# Fitting a nanobody to a PadR-family regulator

A tyrosine sits on a helix of our target, the transcription regulator PadR N-terminal domain-containing protein, and all three CDR loops of our starting nanobody reach it. Around it lie a leucine, a phenylalanine, several charged side chains and a polar loop.

Target: MSEYSLKERVQMLTSSLVYGGPMTFEQIKKLDWLKNTSEYGILFYLREAERYEWIKTKCFKGDKPNIYSATAKGRKMADARD

Starting nanobody: ELQLVESGGGLVQAGGSLTVSCAASGDTSSIKNMGWSRQAPGKERELVAEISRGGSTNYADTVKGRFTISRDNAKNTLYLQMNSLKPEDTAMYYCAALVRTSSGRAVLHWGQGTQVTVSG

Co-folded model of the target and the binder:
């Protein structure tokens, strides 16, 4: 937690979606760099990424999982970090 | 359907203590973890603390040793005891609850926040 700032972790999450494509929450949980992060923390990063407009969330009716994907703004952010 | 209402915010002198509360109502049976975050004007939101249904806690380094998160599962109420408050703790404090279904759907529900202002 102290290794990276909140913004850096949100950027890392966005980059994971840029390189890995759209993911469900369960797929995001399995990312190696998130293995010690609680579900609460991961959902918080997703909310912040949405607030930055770096990702978008596709919601479905019923119990189908949400799908998270990088936006064009998020891809531009990830490229700039390289 | 799930509603979270924070209370207990206010003005306090540096070095003082304050407890904020969050009452959950509605569809509370699916709540797993609960937690607190905060945001000062012009600053990024910050995770403060979280607690599982079983009582396991996690704290941001900036508040360790000063803040204590707790929950009363029978009352569906979350607490944050804040001691040794500093001016940099001034922020809107937001309660959140993680709701998770058996199909893997997970979301955070948020309250509207309660203002904590630390003077001095």
């Amino acid at each position: 937690m102290s290794e990276y700032s909140l913004k850096e972790r949100v950027q890392m999450l966005t980059s994971s979606l840029v390189y890995g494509g759209p993911m469900t929450f369960e797929q995001i949980k399995k990312l190696d760099w998130l293995k010690n992060t609680s579900e609460y923390g991961i959902l918080f990063y997703l909310r912040e990424a949405e607030r930055y407009e770096w990702i978008k969330t596709k919601c479905f009716k019923g119990d189908k999982p949400n799908i998270y994907s990088a936006t064009a703004k998020g891809r531009k952010m990830a490229d700039a970090r390289d | 359907e799930l509603q979270l209402v924070e209370s207990g915010g206010g003005l306090v002198q540096a070095g003082g203590s304050l407890t904020v509360s969050c009452a959950a109502s509605g569809d509370t049976s699916s709540i797993k973890n609960m937690g607190w975050s905060r945001q000062a004007p012009g600053k990024e939101r910050e995770l403060v603390a979280e607690i599982s249904r079983g009582g396991s806690t996690n704290y941001a380094d900036t508040v360790k040793g000063r803040f204590t998160i707790s929950r009363d599962n029978a009352k569906n109420t979350l607490y944050l005891q804040m001691n040794s408050l500093k001016p940099e703790d001034t922020a809107m404090y937001y309660c959140a609850a993680l709701v998770r279904t058996s199909s893997g759907r997970a979301v955070l529900h948020w309250g509207q926040g309660t203002q904590v202002t630390v003077s001095g």

That tyrosine is the target's Tyr40, and its hydrophobic neighbours are Leu43 and Phe44. Numbering runs sequentially along each chain, without an antibody scheme. We compare each mutant with the parent, the best design so far. Every structure and binding effect here comes from computation rather than experiment.

## 1. N33D

We begin in CDR1 with N33D, which leaves predicted affinity about the same. The binder's Asn33 rests against target Tyr40, whereas aspartate finds no lasting partner. That contact appears dispensable here, and we keep the parent.

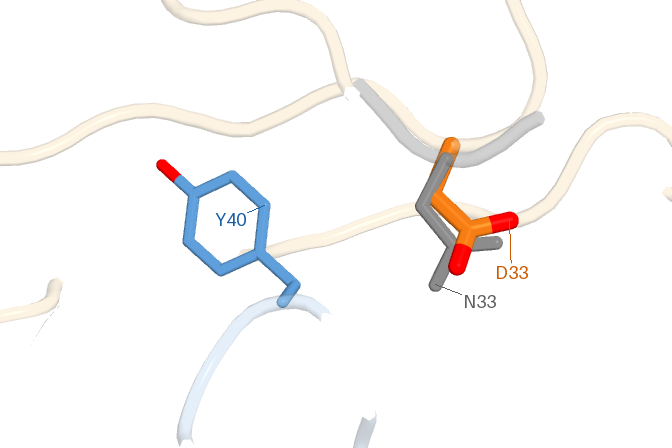
N33D beside target Tyr40, with the old side chain gray, the new one orange and the target blue. In every panel, a dashed line is a polar contact in that particular model; the discussion ignores those that don't recur across predictions.

## 2. E50R+T101R

With E50R+T101R, computed binding goes down. In the parent, Glu50 of CDR2 hydrogen-bonds to target Ser38 and lies against Tyr40, while Thr101 of CDR3 only grazes target Asp63. The mutant cannot be placed reliably. A long, positive side chain may fit poorly beside Ser38, but we cannot separate the two mutations.

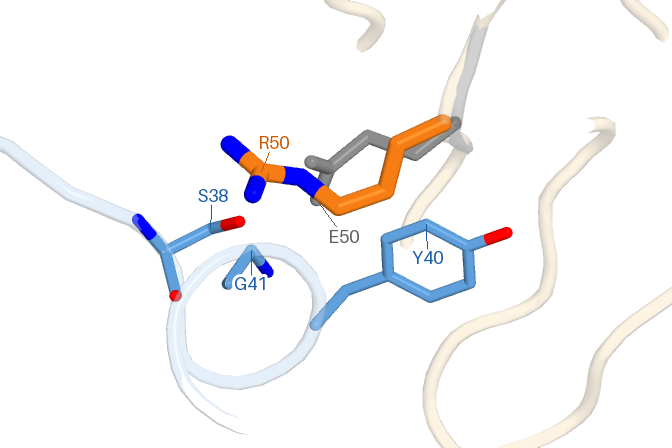
E50R laid onto the parent's pose, with target Ser38, Tyr40 and Gly41.

## 3. R100K

R100K, in CDR3, is predicted to strengthen binding. Lysine keeps arginine's salt bridges to target Glu26 and Glu39, remains near the like-charged Lys29, and adds packing against Glu39. Next door, the binder's Thr101 gains a hydrogen bond to target Asp63. Perhaps the smaller charged group settles more easily between the glutamates. This mutant becomes the parent.

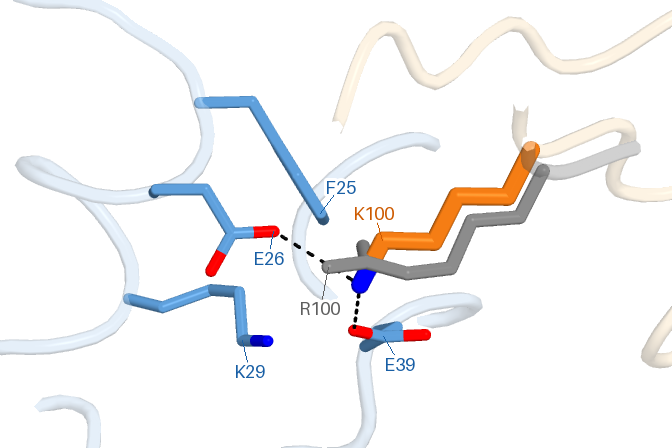
R100K among target Phe25, Glu26, Lys29 and Glu39.

## 4. N33P+M34Y+S103A+L108I

N33P+M34Y+S103A+L108I underperforms badly in silico. The parent's Asn33 touches target Tyr40 and Met34 brushes it. Its Ser103 hydrogen-bonds to target Asp63, and its Leu108 covers Tyr40, Leu43 and Phe44. No dependable pose emerges for the mutant. Proline could distort CDR1, or isoleucine's branching could spoil the hydrophobic fit, but both are conjectures.

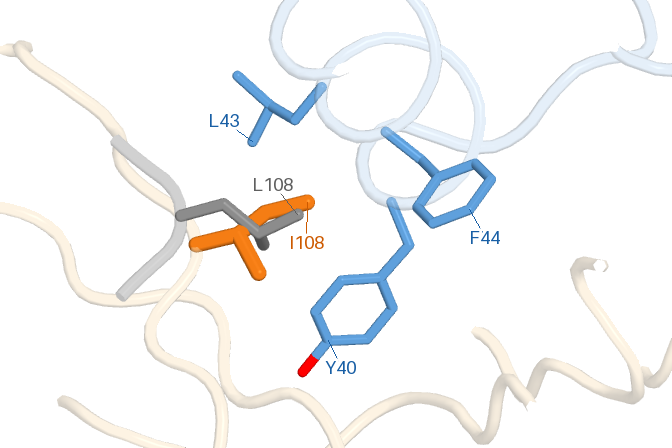
L108I with target Tyr40, Leu43 and Phe44.

## 5. G35S

With G35S in CDR1, predicted affinity decreases sharply. The binder's Gly35 only skims target Tyr40, and the serine mutant has no trustworthy placement. Glycine lacks a side chain, so its value may lie in the room it leaves for the tyrosine ring.

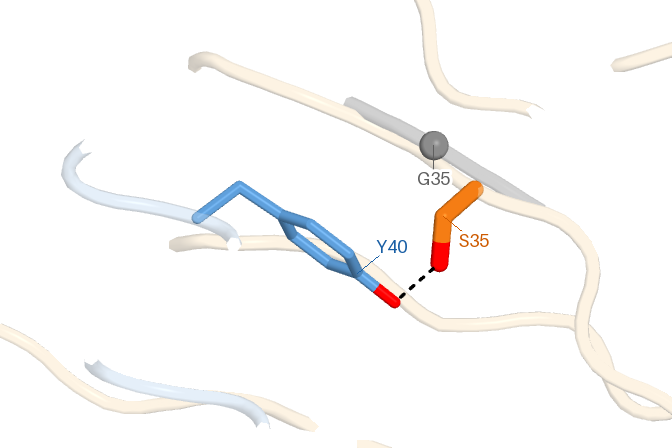
G35S next to target Tyr40.

## 6. T101S+L108F

Under T101S+L108F, both in CDR3, the modelled interface deteriorates. Ser101 keeps the hydrogen bond to target Asp63 but loses threonine's packing there. Phe108 covers target Tyr40, Leu43 and Phe44, as leucine does, and also reaches Arg47. With gains as well as losses, the contacts do not clearly explain the decline.

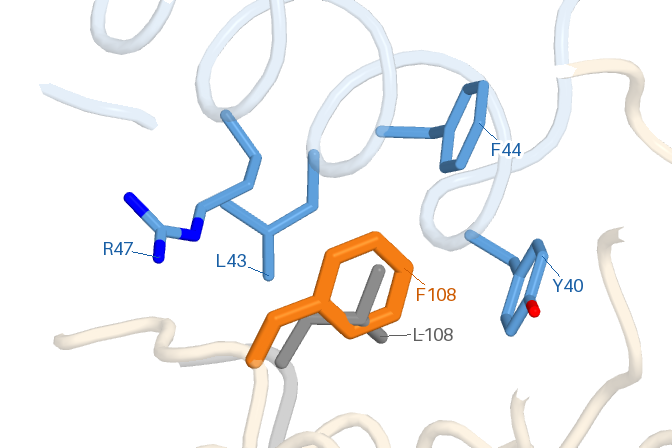
L108F with target Tyr40, Leu43, Phe44 and Arg47.

## 7. G35L+E50V+S103K+R105W

G35L+E50V+S103K+R105W is predicted to weaken binding greatly. In the parent, Arg105 hydrogen-bonds to the target backbone at Phe60, Gly62 and Lys64, and to Asn66. The binder's Ser103 and Glu50 bond to target Asp63 and Ser38, respectively. This mutant replaces all three and adds bulk at position 35, near Tyr40. Its pose is uncertain, and any of these changes could contribute.

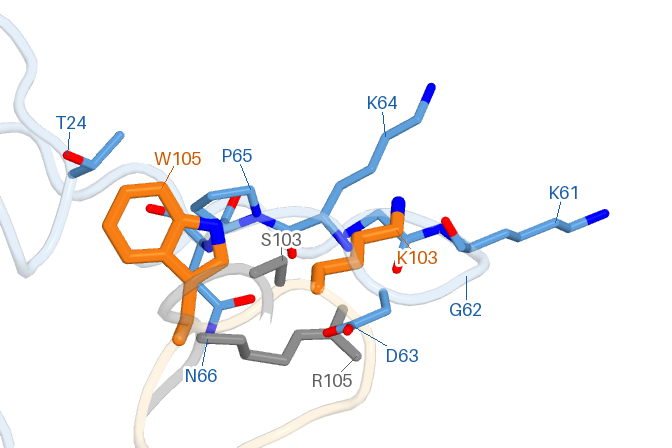
R105W and S103K laid onto the parent's pose, beside the target stretch from Phe60 to Asn66.

## 8. L98Y

L98Y sends computed binding far down. The binder's Leu98, in CDR3, nestles against target Glu39, Tyr40 and Leu43. The mutant yields no convincing pose, but a rigid ring with a polar tip plausibly fits this spot poorly.

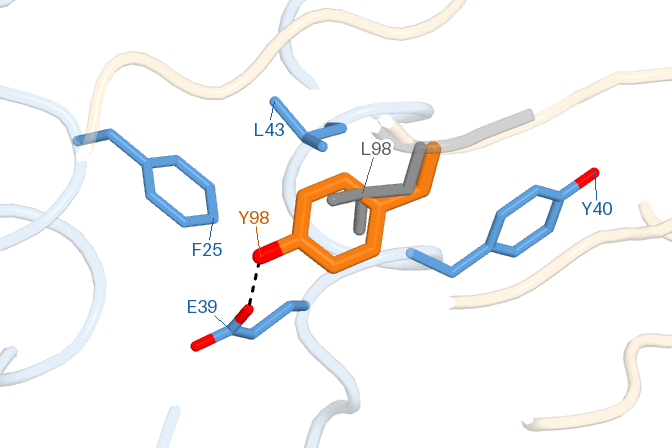
L98Y with target Phe25, Glu39, Tyr40 and Leu43.

## 9. L98K

With L98K, predicted affinity also decreases steeply, and the placement is again unresolved. Lysine offers a charge to nearby target Glu39 but gives up leucine's branched, nonpolar surface against Tyr40 and Leu43. Together, the two mutants suggest that position 98 needs a compact hydrophobic side chain.

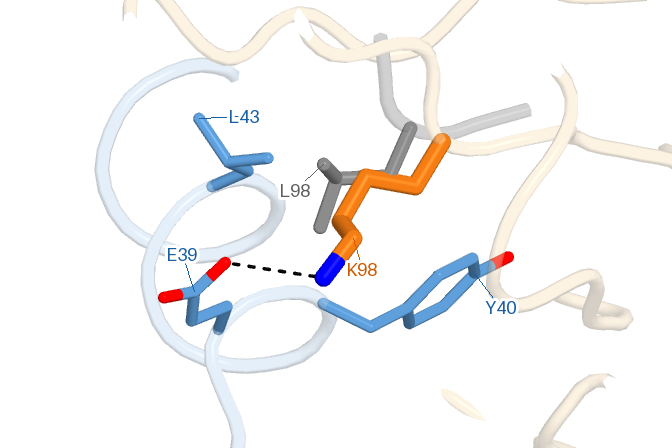
L98K with target Glu39, Tyr40 and Leu43.

## 10. N33D+T101S+R105N+L108F

N33D+T101S+R105N+L108F outperforms the parent in silico, and all four mutations go forward. The binder's Asp33 keeps contact with target Tyr40 and hydrogen-bonds to its backbone, despite the like-charged Glu39 nearby. Asn105 gives up arginine's bonds to target Phe60 and Gly62, but bonds to the backbone of Lys64 and Asn66 and lies against Pro65. Ser101 lets go of target Asp63, while Phe108 extends to Arg47.

Recall that N33D alone is neutral and T101S+L108F is unfavorable. R105N is the only new ingredient, but we cannot tell its own effect from that of the combination.

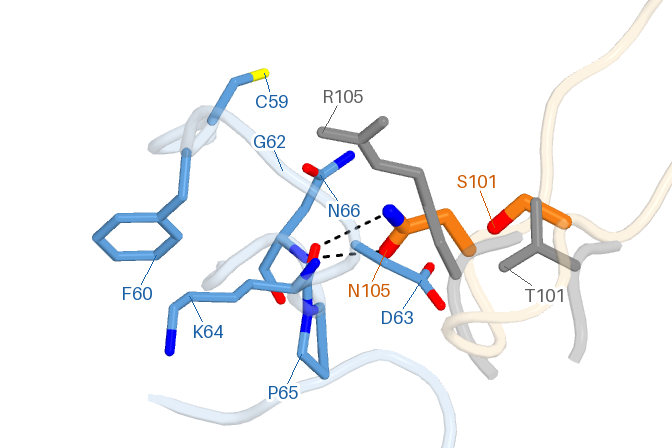
R105N and T101S near target Asp63, Lys64, Pro65 and Asn66.

## 11. E50D+V107T

With E50D+V107T, the modelled interface improves, giving us a new parent. The shorter Asp50 preserves the hydrogen bond to target Ser38 and the contact with Tyr40. In CDR3, Thr107 hardly meets target Leu43, just like valine, while Lys100 gains packing against target Phe25. These small shifts do not reveal which mutation helps.

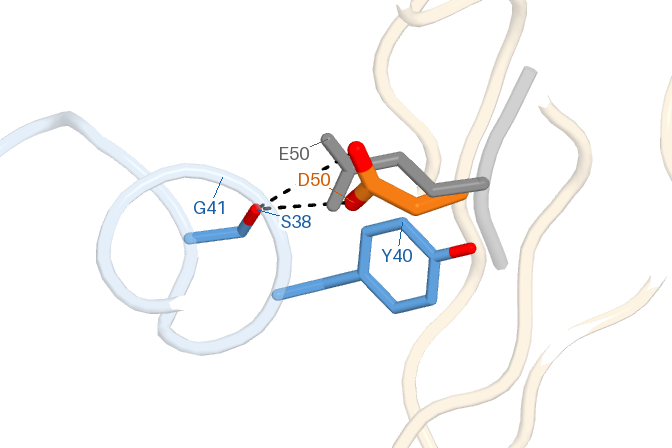
E50D beside target Ser38, Tyr40 and Gly41.

## 12. S56K

S56K leaves computed binding essentially level. Neither serine nor lysine at this CDR2 position holds a contact with the target, which probably explains the indifference. The parent stays.

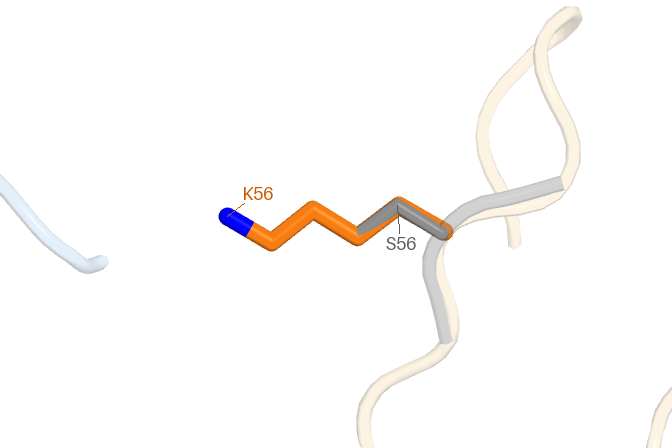
S56K, with no target residue near enough to draw.

## 13. S102Y

S102Y, in CDR3, performs on a par with the parent in silico and is not kept. Ser102 hydrogen-bonds to target Asp63. Tyrosine does so through its backbone, and the binder's Ser101 joins in, so the loop seems able to hold Asp63 in more than one way.

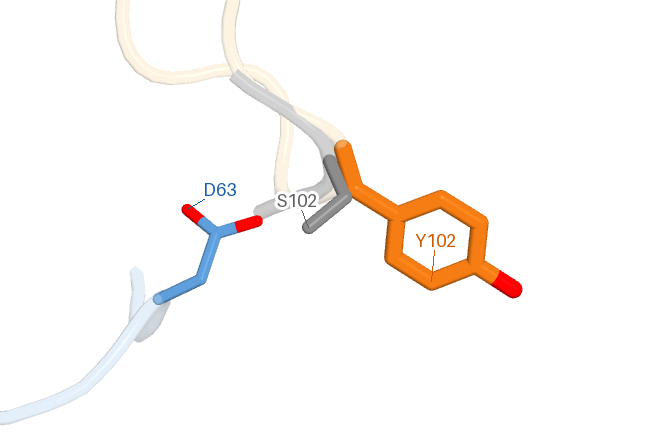
S102Y beside target Asp63.

## 14. S102Y+F108Q

For S102Y+F108Q, the modelled interface deteriorates severely. Tyr102 again bonds to target Asp63 through its backbone. Gln108 touches target Leu43 and Arg47 and hydrogen-bonds to the Tyr40 backbone, but loses phenylalanine's packing against Tyr40 and Phe44. Since S102Y alone is neutral, the missing aromatic ring is the likely cause.

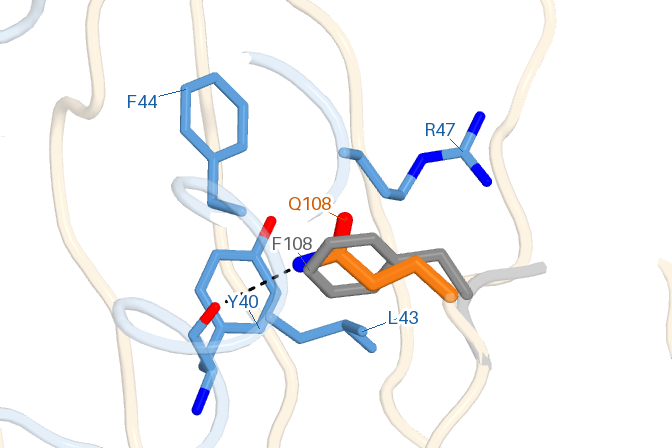
F108Q with target Tyr40, Leu43, Phe44 and Arg47.

## 15. F108L

The reversion F108L is predicted to weaken binding substantially. Leucine still covers target Tyr40 and Leu43, but loses Phe44 and trades packing against Arg47 for a backbone hydrogen bond. The binder's Asp33 and Gly35 also lose their hydrogen bonds to Tyr40, although Trp36 gains one. Phe108 therefore matters in this parent, though mutant 6 suggests that its value depends on context.

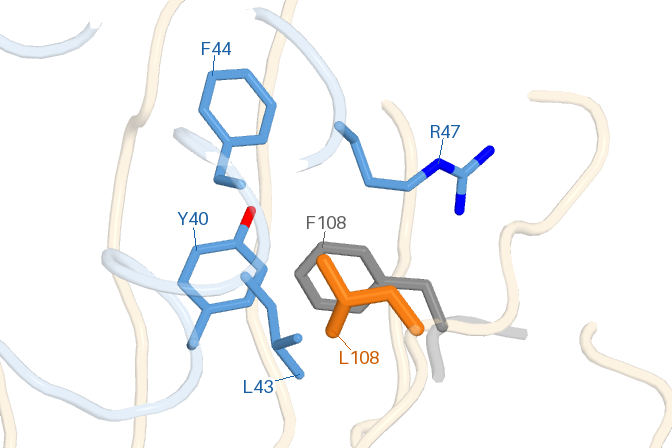
F108L with target Tyr40, Leu43, Phe44 and Arg47.

## 16. K32R+K100Y+T107V+F108L

With K32R+K100Y+T107V+F108L, computed binding goes down markedly. In CDR1, Arg32 retains lysine's salt bridge to target Glu39, and position 107 remains peripheral. Tyr100 replaces the salt bridges to target Glu26 and Glu39 with hydrogen bonds, and Leu108 loses target Arg47. Removing the charge at 100 may hurt, but F108L alone already produces a large drop.

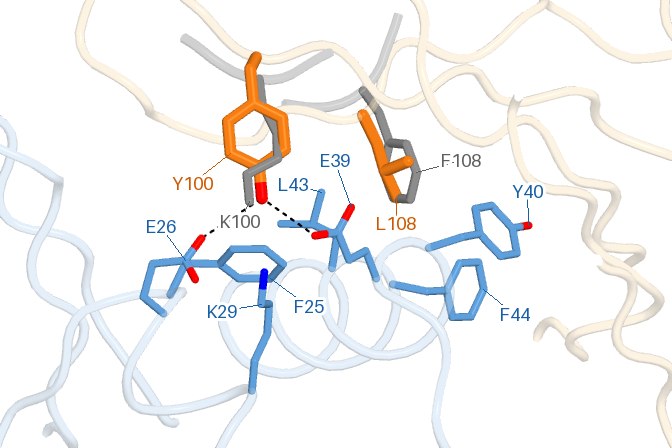
K100Y and F108L with target Glu26, Glu39, Tyr40, Leu43 and Phe44.

## What this target wants

The best design is mutant 11, carrying N33D+E50D+R100K+T101S+R105N+V107T+L108F. It far outperforms the start in silico, with moderate confidence in its predicted interface.

Final nanobody: ELQLVESGGGLVQAGGSLTVSCAASGDTSSIKDMGWSRQAPGKERELVADISRGGSTNYADTVKGRFTISRDNAKNTLYLQMNSLKPEDTAMYYCAALVKSSSGNATFHWGQGTQVTVSG

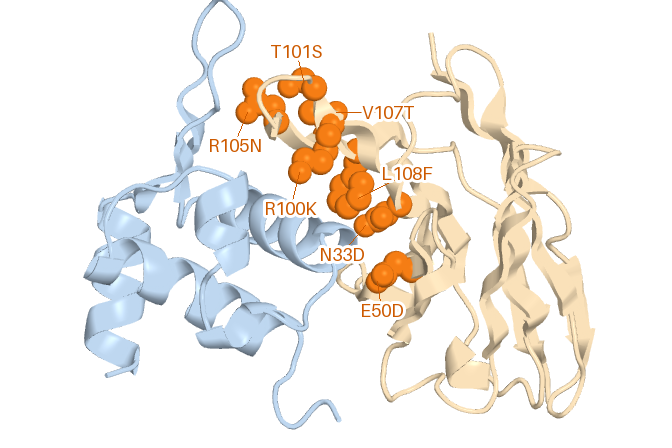
The final complex, with the target pale blue, the binder pale orange and side chains that differ from the start as orange spheres.

The predictions favor a hydrophobic cover for target Tyr40, Leu43 and Phe44. The binder supplies an aromatic ring at 108 and leucine at 98, supported by framework Leu47 and Trp110, with glycine at 35 apparently leaving room.

Around that core, they favor lysine at 100 between target Glu26 and Glu39. The best design also places aspartates at 33 and 50 by target Tyr40 and Ser38, and small polar residues at 102, 103 and 105 along the target loop from Asp63 to Asn66, although their individual benefits are unproven.

They argue against adding a side chain at 35, putting tyrosine or lysine at 98, or giving up the ring at 108 in this design. They also favor testing combinations, since mutations that disappoint in one setting can belong to a better design in another.